# Tuning a minibinder against a YqaJ domain protein

The starting design is a 76-residue minibinder that lays two helices against its target, the YqaJ viral recombinase domain-containing protein from Araneus ventricosus.

Target sequence: MSEAACDEALRKTKSQHKCKLWHELRYGCITASKAYESAQCQTMHGSLVDCILGVSSLKDTNAMKCGKKLEHEVRQLVEKKLGVVIQQCGFHTSPDRPIMGASPDGLSDEYVYEIKCPTSEKAMKNCIVSDGNVVTQHYAQIQMQMYFAKKQKGLFCVANRDFESSKKISMHLVNFDAIFCEELMEKCTKFWETAIFSVLEHYK

Starting binder: MSKEEKVVEFLKKLFKMYLKASKYKKNEKGKDLAFRSIFLFRKTVKSLIEDEDNVDELEDEVEEIAEEVKEFLEKQ

Predicted complex (target, then binder):
Amino acid sequence: MSEAACDEALRKTKSQHKCKLWHELRYGCITASKAYESAQCQTMHGSLVDCILGVSSLKDTNAMKCGKKLEHEVRQLVEKKLGVVIQQCGFHTSPDRPIMGASPDGLSDEYVYEIKCPTSEKAMKNCIVSDGNVVTQHYAQIQMQMYFAKKQKGLFCVANRDFESSKKISMHLVNFDAIFCEELMEKCTKFWETAIFSVLEHYK
Amino acid sequence: MSKEEKVVEFLKKLFKMYLKASKYKKNEKGKDLAFRSIFLFRKTVKSLIEDEDNVDELEDEVEEIAEEVKEFLEKQ
């Protein structure tokens, strides 16, 4: 897929979950949200289809995912605090990393944006370490988002557990780390190729 | 050959073409062929999952990329 074709796919997938093409482009793709788990994974189990889909479904963070309404409210608050417009974006791809891609929650000239809405104390601790740093799983996610969106900075935005009443958020700046991101993507690619090779070799 | 057996054969062929083309990381044509092989691989996975009636169409697309990969590799 040429750069022009990648740009067209991005434009057509701006509505994300509402867009059939957005879902189709993610089949068997290691997305930013699954990159850390994929990089740590050594094996896959199940049928050919289950293994191919398994690289796409390694993460379960429902407690951290924002509902559509809540995400919109958090985005508006971030826009107000920064004095910027945050645009919805689609699925970013690149010919350089054909089995990977990313869909940030938002985009502006300077930043990618990732929004988390933890619903419990445990989920909150899974976003930010006690020293204020972004938990490595989410750090890896936003690093890949920056790579595919071609941004040097990202904002990891965490709504307080009581956001619906308090309207409190925290914003955590993440600078693009090319070395970390390259190592992450290499590990993800190696895992993907090993898993797919293994499944296809044993399929009759 | 069954429909399912043909689709799996396409997946194997596309994966091999991806691996061969991806070795040429600094060549724009090599990267393009690797990406197109994987894109068609994903489309073929979707076809298998959703039981689509498009095996002949997939075969044509696979053969087209296969010819391009073959020509590319012969020039390397």
């Amino acid at each position: 897929m040429s750069e022009a074709a990648c740009d067209e796919a991005l434009r057509k997938t701006k509505s994300q979950h509402k867009c059939k093409l957005w879902h189709e482009l993610r089949y068997g793709c290691i997305t930013a949200s699954k990159a850390y788990e994929s990089a740590q994974c050594q094996t896959m189990h199940g049928s050919l289809v289950d293994c191919i889909l398994g690289v796409s479904s390694l993460k379960d963070t429902n407690a951290m995912k924002c509902g559509k309404k809540l995400e919109h409210e958090v985005r508006q608050l971030v826009e107000k605090k920064l004095g910027v417009v945050i645009q919805q974006c689609g699925f970013h791809t690149s010919p350089d990393r054909p089995i990977m891609g990313a869909s940030p929650d938002g985009l502006s000239d300077e930043y990618v944006y990732e929004i988390k809405c933890p619903t419990s104390e445990k989920a909150m601790k899974n976003c930010i370490v006690s020293d204020g740093n972004v938990v490595t799983q989410h750090y890896a996610q936003i690093q890949m988002q920056m790579y595919f969106a071609k941004k040097q900075k990202g904002l990891f935005c965490v709504a307080n557990r009581d956001f619906e009443s308090s309207k409190k958020i925290s914003m955590h700046l993440v600078n693009f780390d090319a070395i970390f991101c390259e190592e992450l993507m290499e590990k993800c690619t190696k895992f993907w190729e090993t898993a797919i090779f293994s499944v296809l070799e044993h399929y009759k | 050959m069954s429909k399912e057996e043909k689709v799996v054969e396409f997946l194997k062929k596309l994966f091999k073409m991806y691996l061969k083309a991806s070795k040429y990381k600094k060549n724009e044509k090599g990267k393009d062929l690797a990406f197109r092989s994987i894109f068609l691989f994903r489309k073929t996975v979707k076809s298998l999952i959703e039981d689509e009636d498009n095996v002949d169409e997939l075969e044509d697309e696979v053969e087209e990329i296969a010819e391009e990969v073959k020509e590319f590799l012969e020039k390397q």

On the binder's helix 1, Phe15 and Tyr18 rest against a target helix bearing Trp192 and Glu193. Helix 2 runs past the target's Pro98 loop toward its Glu24, Tyr27 and Leu53. All structures and effects on binding here are computed predictions rather than measurements. Each variant makes one binder substitution in the current lead, the best design so far.

## 1. What does V45L do?

Result: V45L is predicted to improve binding greatly. On helix 2, valine touches the target's Ile52, whereas leucine meets its Tyr27 and Leu53. The extra carbon probably helps the side chain reach this hydrophobic patch. This variant becomes the current lead.

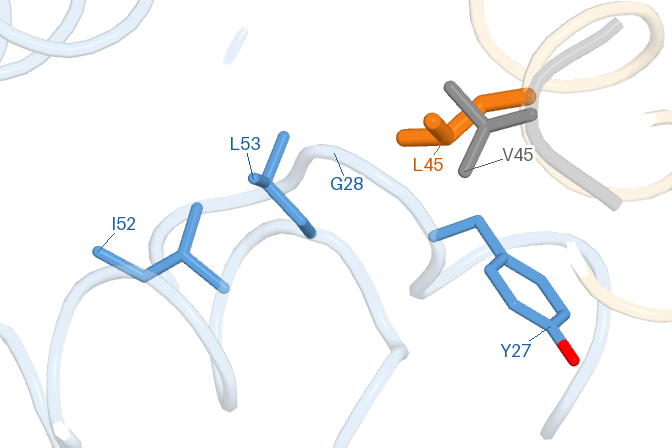
V45L, with the old side chain gray, the new one orange, and target residues Tyr27, Ile52 and Leu53 blue. Only one of the repeated predictions is pictured each time, with dashes for its possible hydrogen bonds; only those that persist from model to model count as bonds in the text.

## 2. How does I38L fare?

Result: I38L comes out far behind in the prediction. Both isomers reach from helix 2 to the target's Pro98, Ile99 and Trp192, though binder Phe35 loses target Cys6. Moving the side chain's branch point may spoil a close fit.

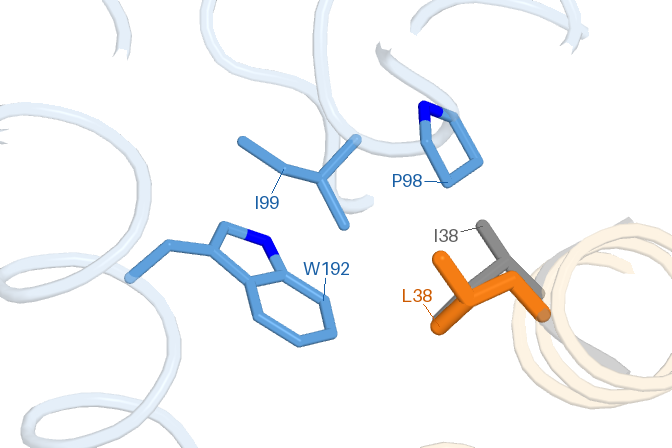
I38L beside target Pro98, Ile99 and Trp192.

## 3. What happens with D32Y?

Result: D32Y is predicted to impair binding severely. Asp32 on helix 2 hydrogen-bonds to target Ser2, while tyrosine only grazes target Met1 and Ser2. Binder Leu45 also loses target Tyr27. The bulky ring apparently offers little in return for the lost bond.

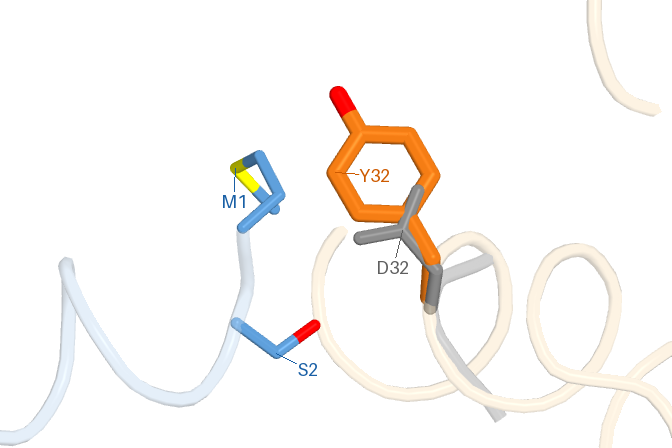
D32Y near target Met1 and Ser2.

## 4. What about F35I?

Result: The prediction puts F35I behind the current lead. Phe35 on helix 2 spreads across the target's Ser2, Cys6, Ser94, Pro95 and Pro98, of which isoleucine keeps only Pro95. Aromatic faces often pack well against proline, so the missing ring may be the cause.

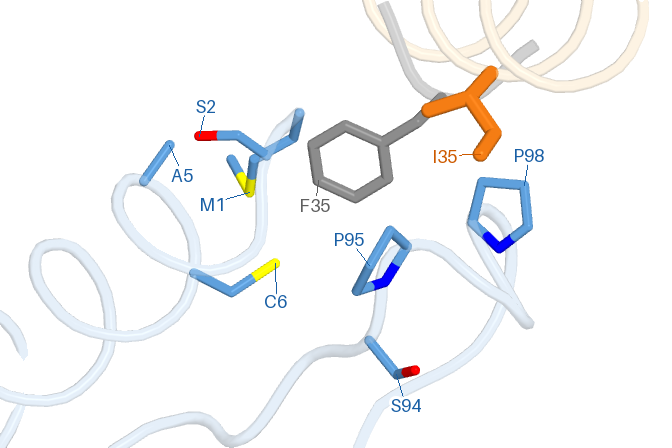
F35I with target Cys6, Ser94, Pro95 and Pro98.

## 5. How does I38M compare?

Result: A large predicted impairment follows I38M. Methionine keeps the same target partners, Pro98, Ile99 and Trp192, so the contacts do not explain the drop. Since leucine also fares poorly, isoleucine's particular shape may be what counts.

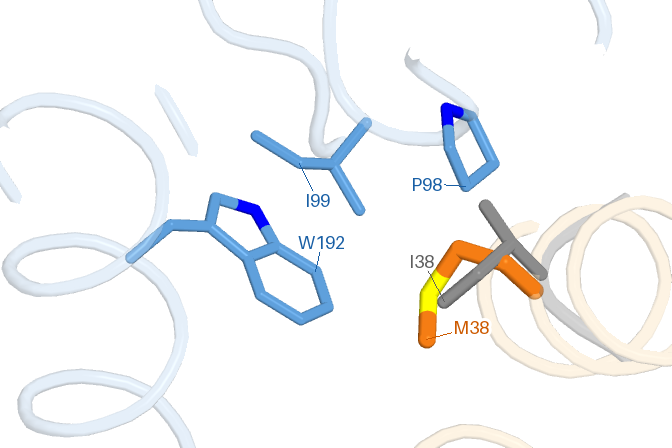
I38M against target Pro98, Ile99 and Trp192.

## 6. What does F35L change?

Result: F35L is predicted to impair binding. Leucine holds both target prolines but gives up the target's Ser2, Cys6 and Ser94, and binder Phe39 loses target Leu25. Hydrophobicity alone seems insufficient to replace the ring.

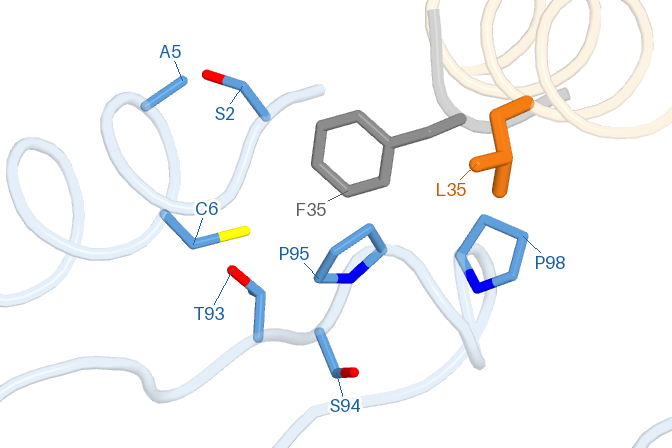
F35L alongside target Ser94, Pro95 and Pro98.

## 7. Where does L11W land?

Result: L11W lands far behind in the prediction. Leu11 on helix 1 only brushes target Leu200. Tryptophan makes fuller contact, but the binder's neighboring Lys12 loses its own hold on that residue, which suggests crowding.

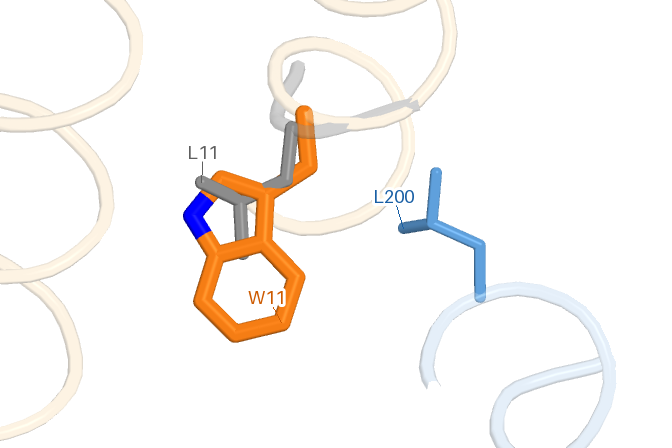
L11W next to target Leu200.

## 8. What is the effect of F35R?

Result: Binding is predicted to suffer with F35R. Arginine lies against target Met1 and hydrogen-bonds to its backbone, but keeps only Pro95 among phenylalanine's target partners. Binder Phe39 again loses target Leu25. A flexible, charged chain appears a poor stand-in for an aromatic ring, even with a new bond.

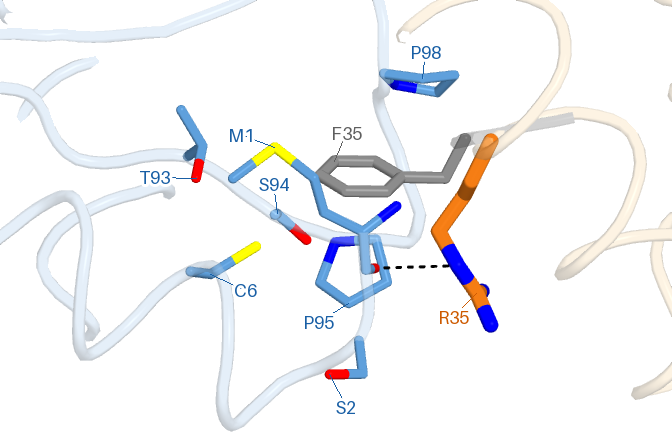
F35R with target Met1, Pro95 and Pro98.

## 9. How does K46I fare?

Result: K46I comes out behind in the prediction. Lys46 on helix 2 lies against the target's Glu24 and Tyr27, forming a salt bridge with the glutamate. Isoleucine touches both but has no charge to pair, the likely reason for the setback.

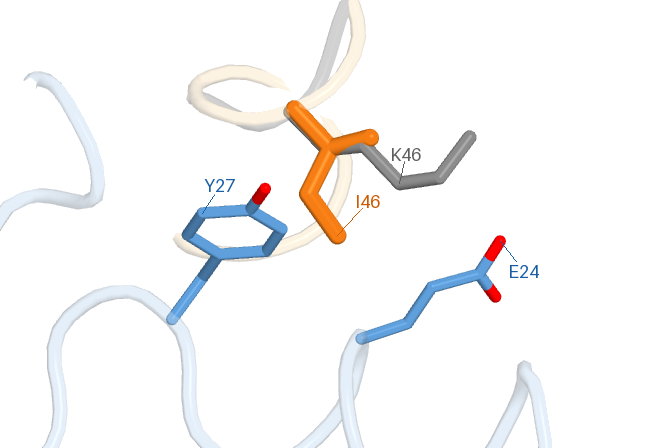
K46I beside target Glu24 and Tyr27.

## 10. What does V8L do?

Result: V8L is predicted to impair binding. Either side chain at this helix 1 position meets target Tyr203, so the added bulk gains no partner. Farther away, binder Leu45 loses target Tyr27, but the local contacts offer no clear explanation.

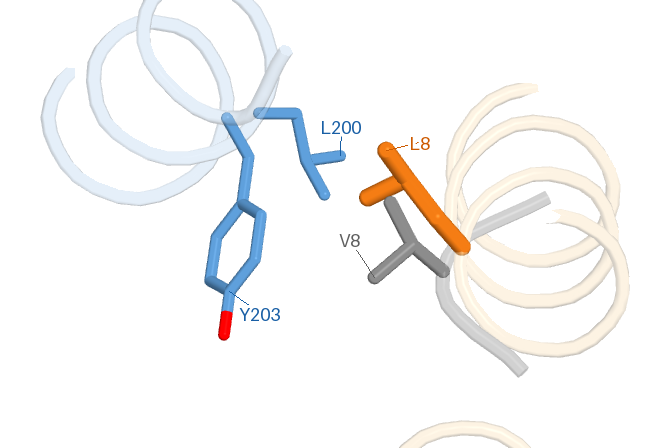
V8L near target Leu200 and Tyr203.

## 11. What happens with L19Y?

Result: The prediction places L19Y far behind. Leu19 on helix 1 rests against target Glu193, while tyrosine finds no lasting partner. Binder Phe15 also loses target Ile196 and Leu200, so the larger residue may disturb how the helix sits.

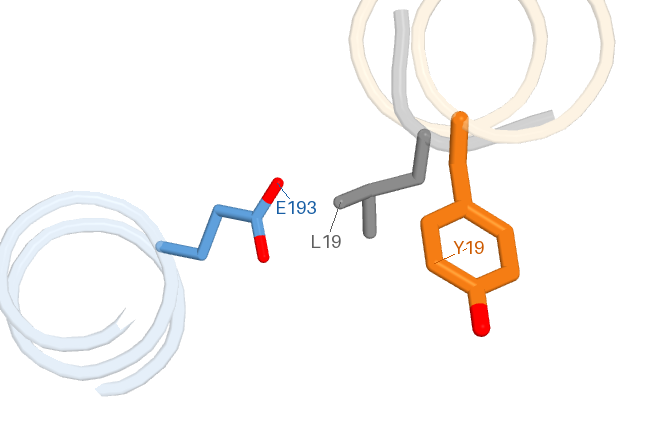
L19Y next to target Glu193.

## 12. How does F15W compare?

Result: F15W is predicted to impair binding sharply. Phe15 on helix 1 nestles among the target's Trp192, Glu193, Ile196, Phe197 and Leu200, and tryptophan retains only the first two. Binder Tyr18 also loses its hydrogen bond to target Glu193. The double ring is probably too large for this site.

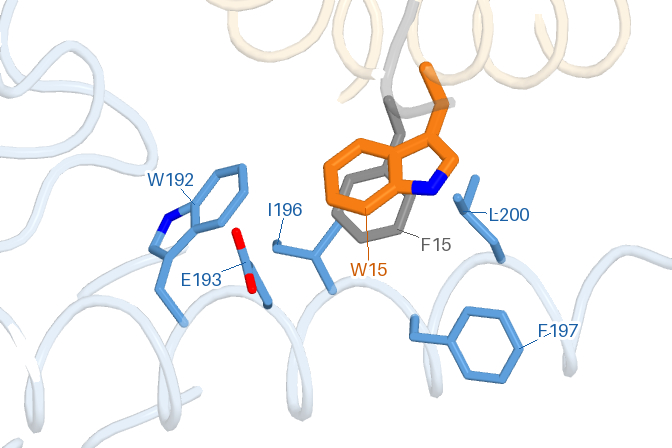
F15W among target Trp192, Glu193, Ile196, Phe197 and Leu200.

## 13. What about Y18G?

Result: Y18G falls far behind in the prediction. Tyr18 on helix 1 touches the target's Pro98, Ile99 and Trp192 and hydrogen-bonds to its Glu193. The glycine variant cannot be placed reliably on the target, so its contacts are unknown. Removing the side chain likely costs both packing and the bond, and glycine may also loosen the helix.

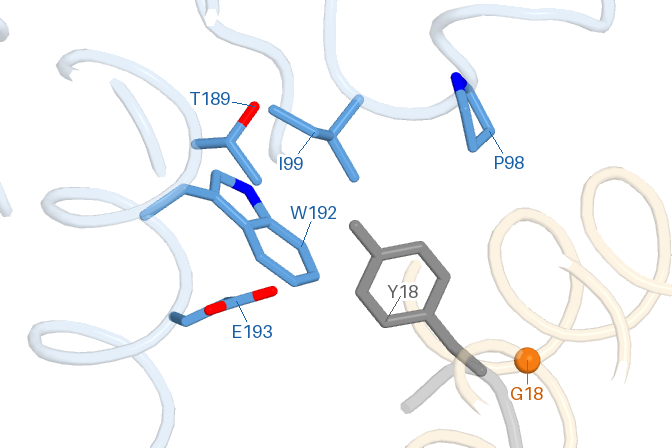
Y18G with target Pro98, Ile99, Trp192 and Glu193.

## 14. What does R42F change?

Result: R42F is predicted to impair binding. From helix 2, Arg42 hydrogen-bonds to the backbone of target Tyr27 and Pro98. Phenylalanine instead settles against the target's Gly28, Cys29, Ile99 and Trp192, and several contacts shift elsewhere. The new packing apparently cannot repay the lost bonds.

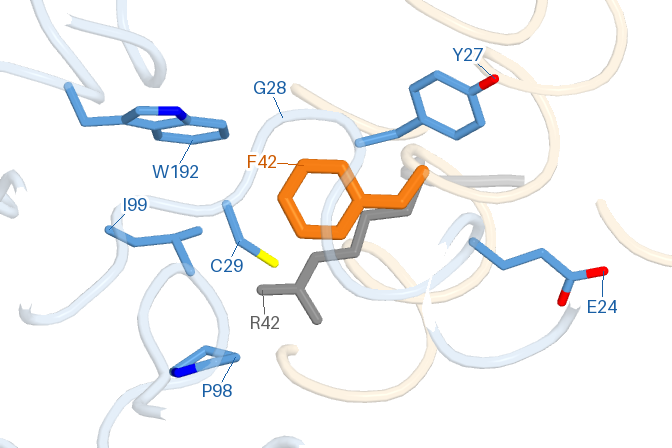
R42F amid target Tyr27, Cys29, Pro98, Ile99 and Trp192.

## 15. Where does F15H land?

Result: In the prediction, F15H comes out far behind. Histidine keeps only target Phe197 and Leu200, and binder Tyr18 and Leu19 lose packing against target Glu193. A smaller, more polar ring seems to suit this largely hydrophobic site as poorly as an oversized one.

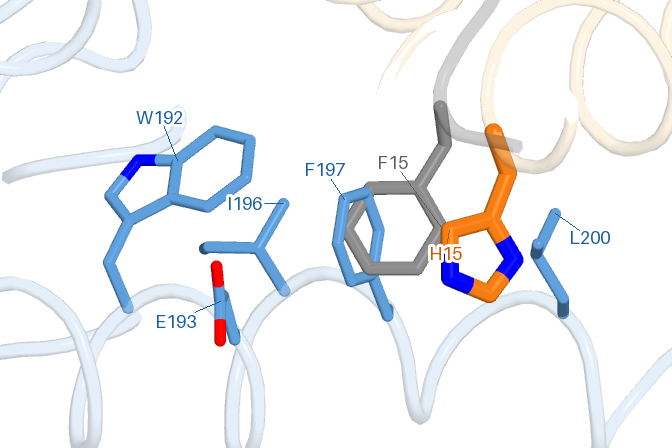
F15H among target Trp192, Glu193, Ile196, Phe197 and Leu200.

## 16. What is the effect of K46L?

Result: K46L is predicted to impair binding greatly. Leucine keeps target Tyr27 but loses target Glu24 entirely, salt bridge included. Binder Leu45, Ile49 and Glu50 all lose contact with that tyrosine, which may explain why the drop exceeds that of K46I.

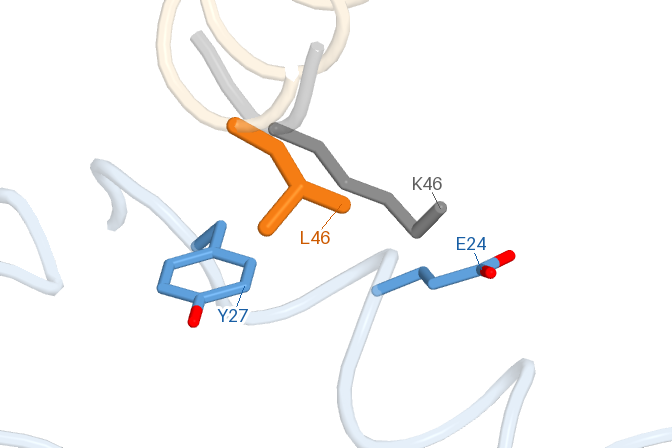
K46L beside target Glu24 and Tyr27.

## 17. How does F35W fare?

Result: F35W comes out ahead in the prediction. Of phenylalanine's target partners, tryptophan retains only Pro98, so the contacts do not account for the gain. Given that isoleucine, leucine and arginine all fall behind, a broad aromatic face may matter more than having many neighbors. The current lead now carries V45L and F35W.

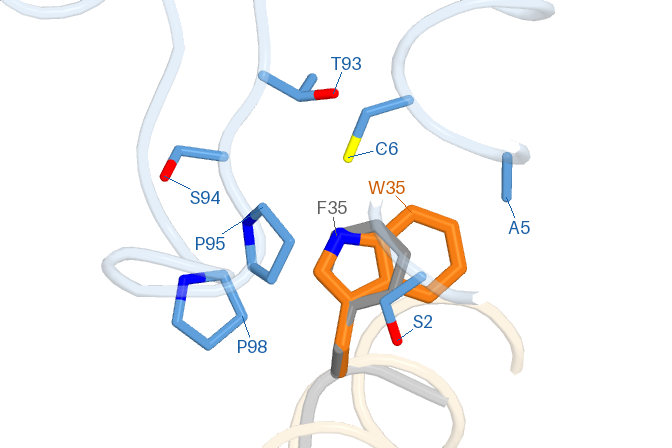
F35W alongside target Ser94, Pro95 and Pro98.

## 18. What happens with I49K?

Result: I49K is predicted to impair binding relative to the new lead. Ile49 on helix 2 covers the target's Tyr27, Gly54 and Val55, while lysine reaches only the tyrosine. Binder Arg42 and Glu50 also lose their hydrogen bonds to that residue. This patch probably prefers a compact, nonpolar side chain.

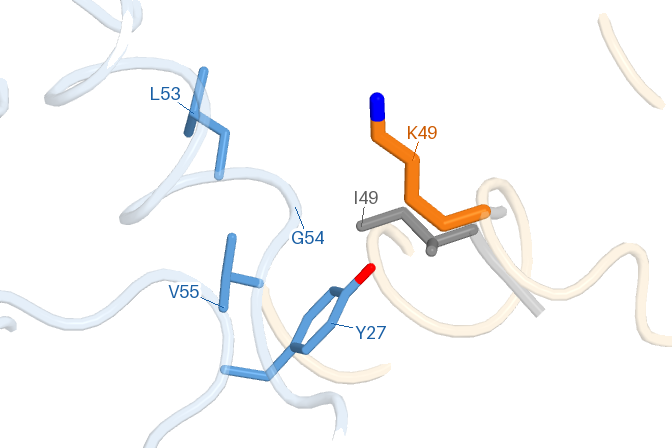
I49K near target Tyr27, Gly54 and Val55.

## The final design

The best design overall combines V45L and F35W, and it comes out far ahead of the start in the prediction, with a confidently modelled interface.

Final binder: MSKEEKVVEFLKKLFKMYLKASKYKKNEKGKDLAWRSIFLFRKTLKSLIEDEDNVDELEDEVEEIAEEVKEFLEKQ

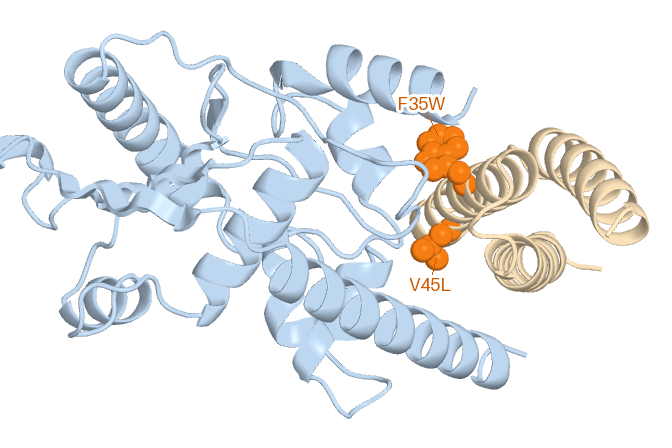
The final complex, with the target pale blue, the binder pale orange, and the V45L and F35W side chains as orange spheres.

## What this target wants from a binder

On the binder's helix 1, the predictions favor phenylalanine at 15, sized for the target surface between Trp192 and Leu200, and tyrosine at 18, which combines packing with a hydrogen bond to target Glu193. They disfavor the bulkier replacements tried at binder Val8, Leu11 and Leu19.

On helix 2, they favor nonpolar side chains of particular shapes: an aromatic ring at 35, preferably tryptophan, against target Pro98; isoleucine at 38 against target Ile99 and Trp192; leucine at 45 reaching target Leu53; and isoleucine at 49 beside target Val55. They also favor keeping the binder's Asp32, its Arg42 for hydrogen bonds to the target backbone, and its Lys46 for the salt bridge to target Glu24.

By these predictions, the changes to avoid are trading those charged residues for hydrophobic ones, putting polar or charged side chains at binder positions 15, 35 or 49, and assuming that hydrophobic residues of similar size are interchangeable.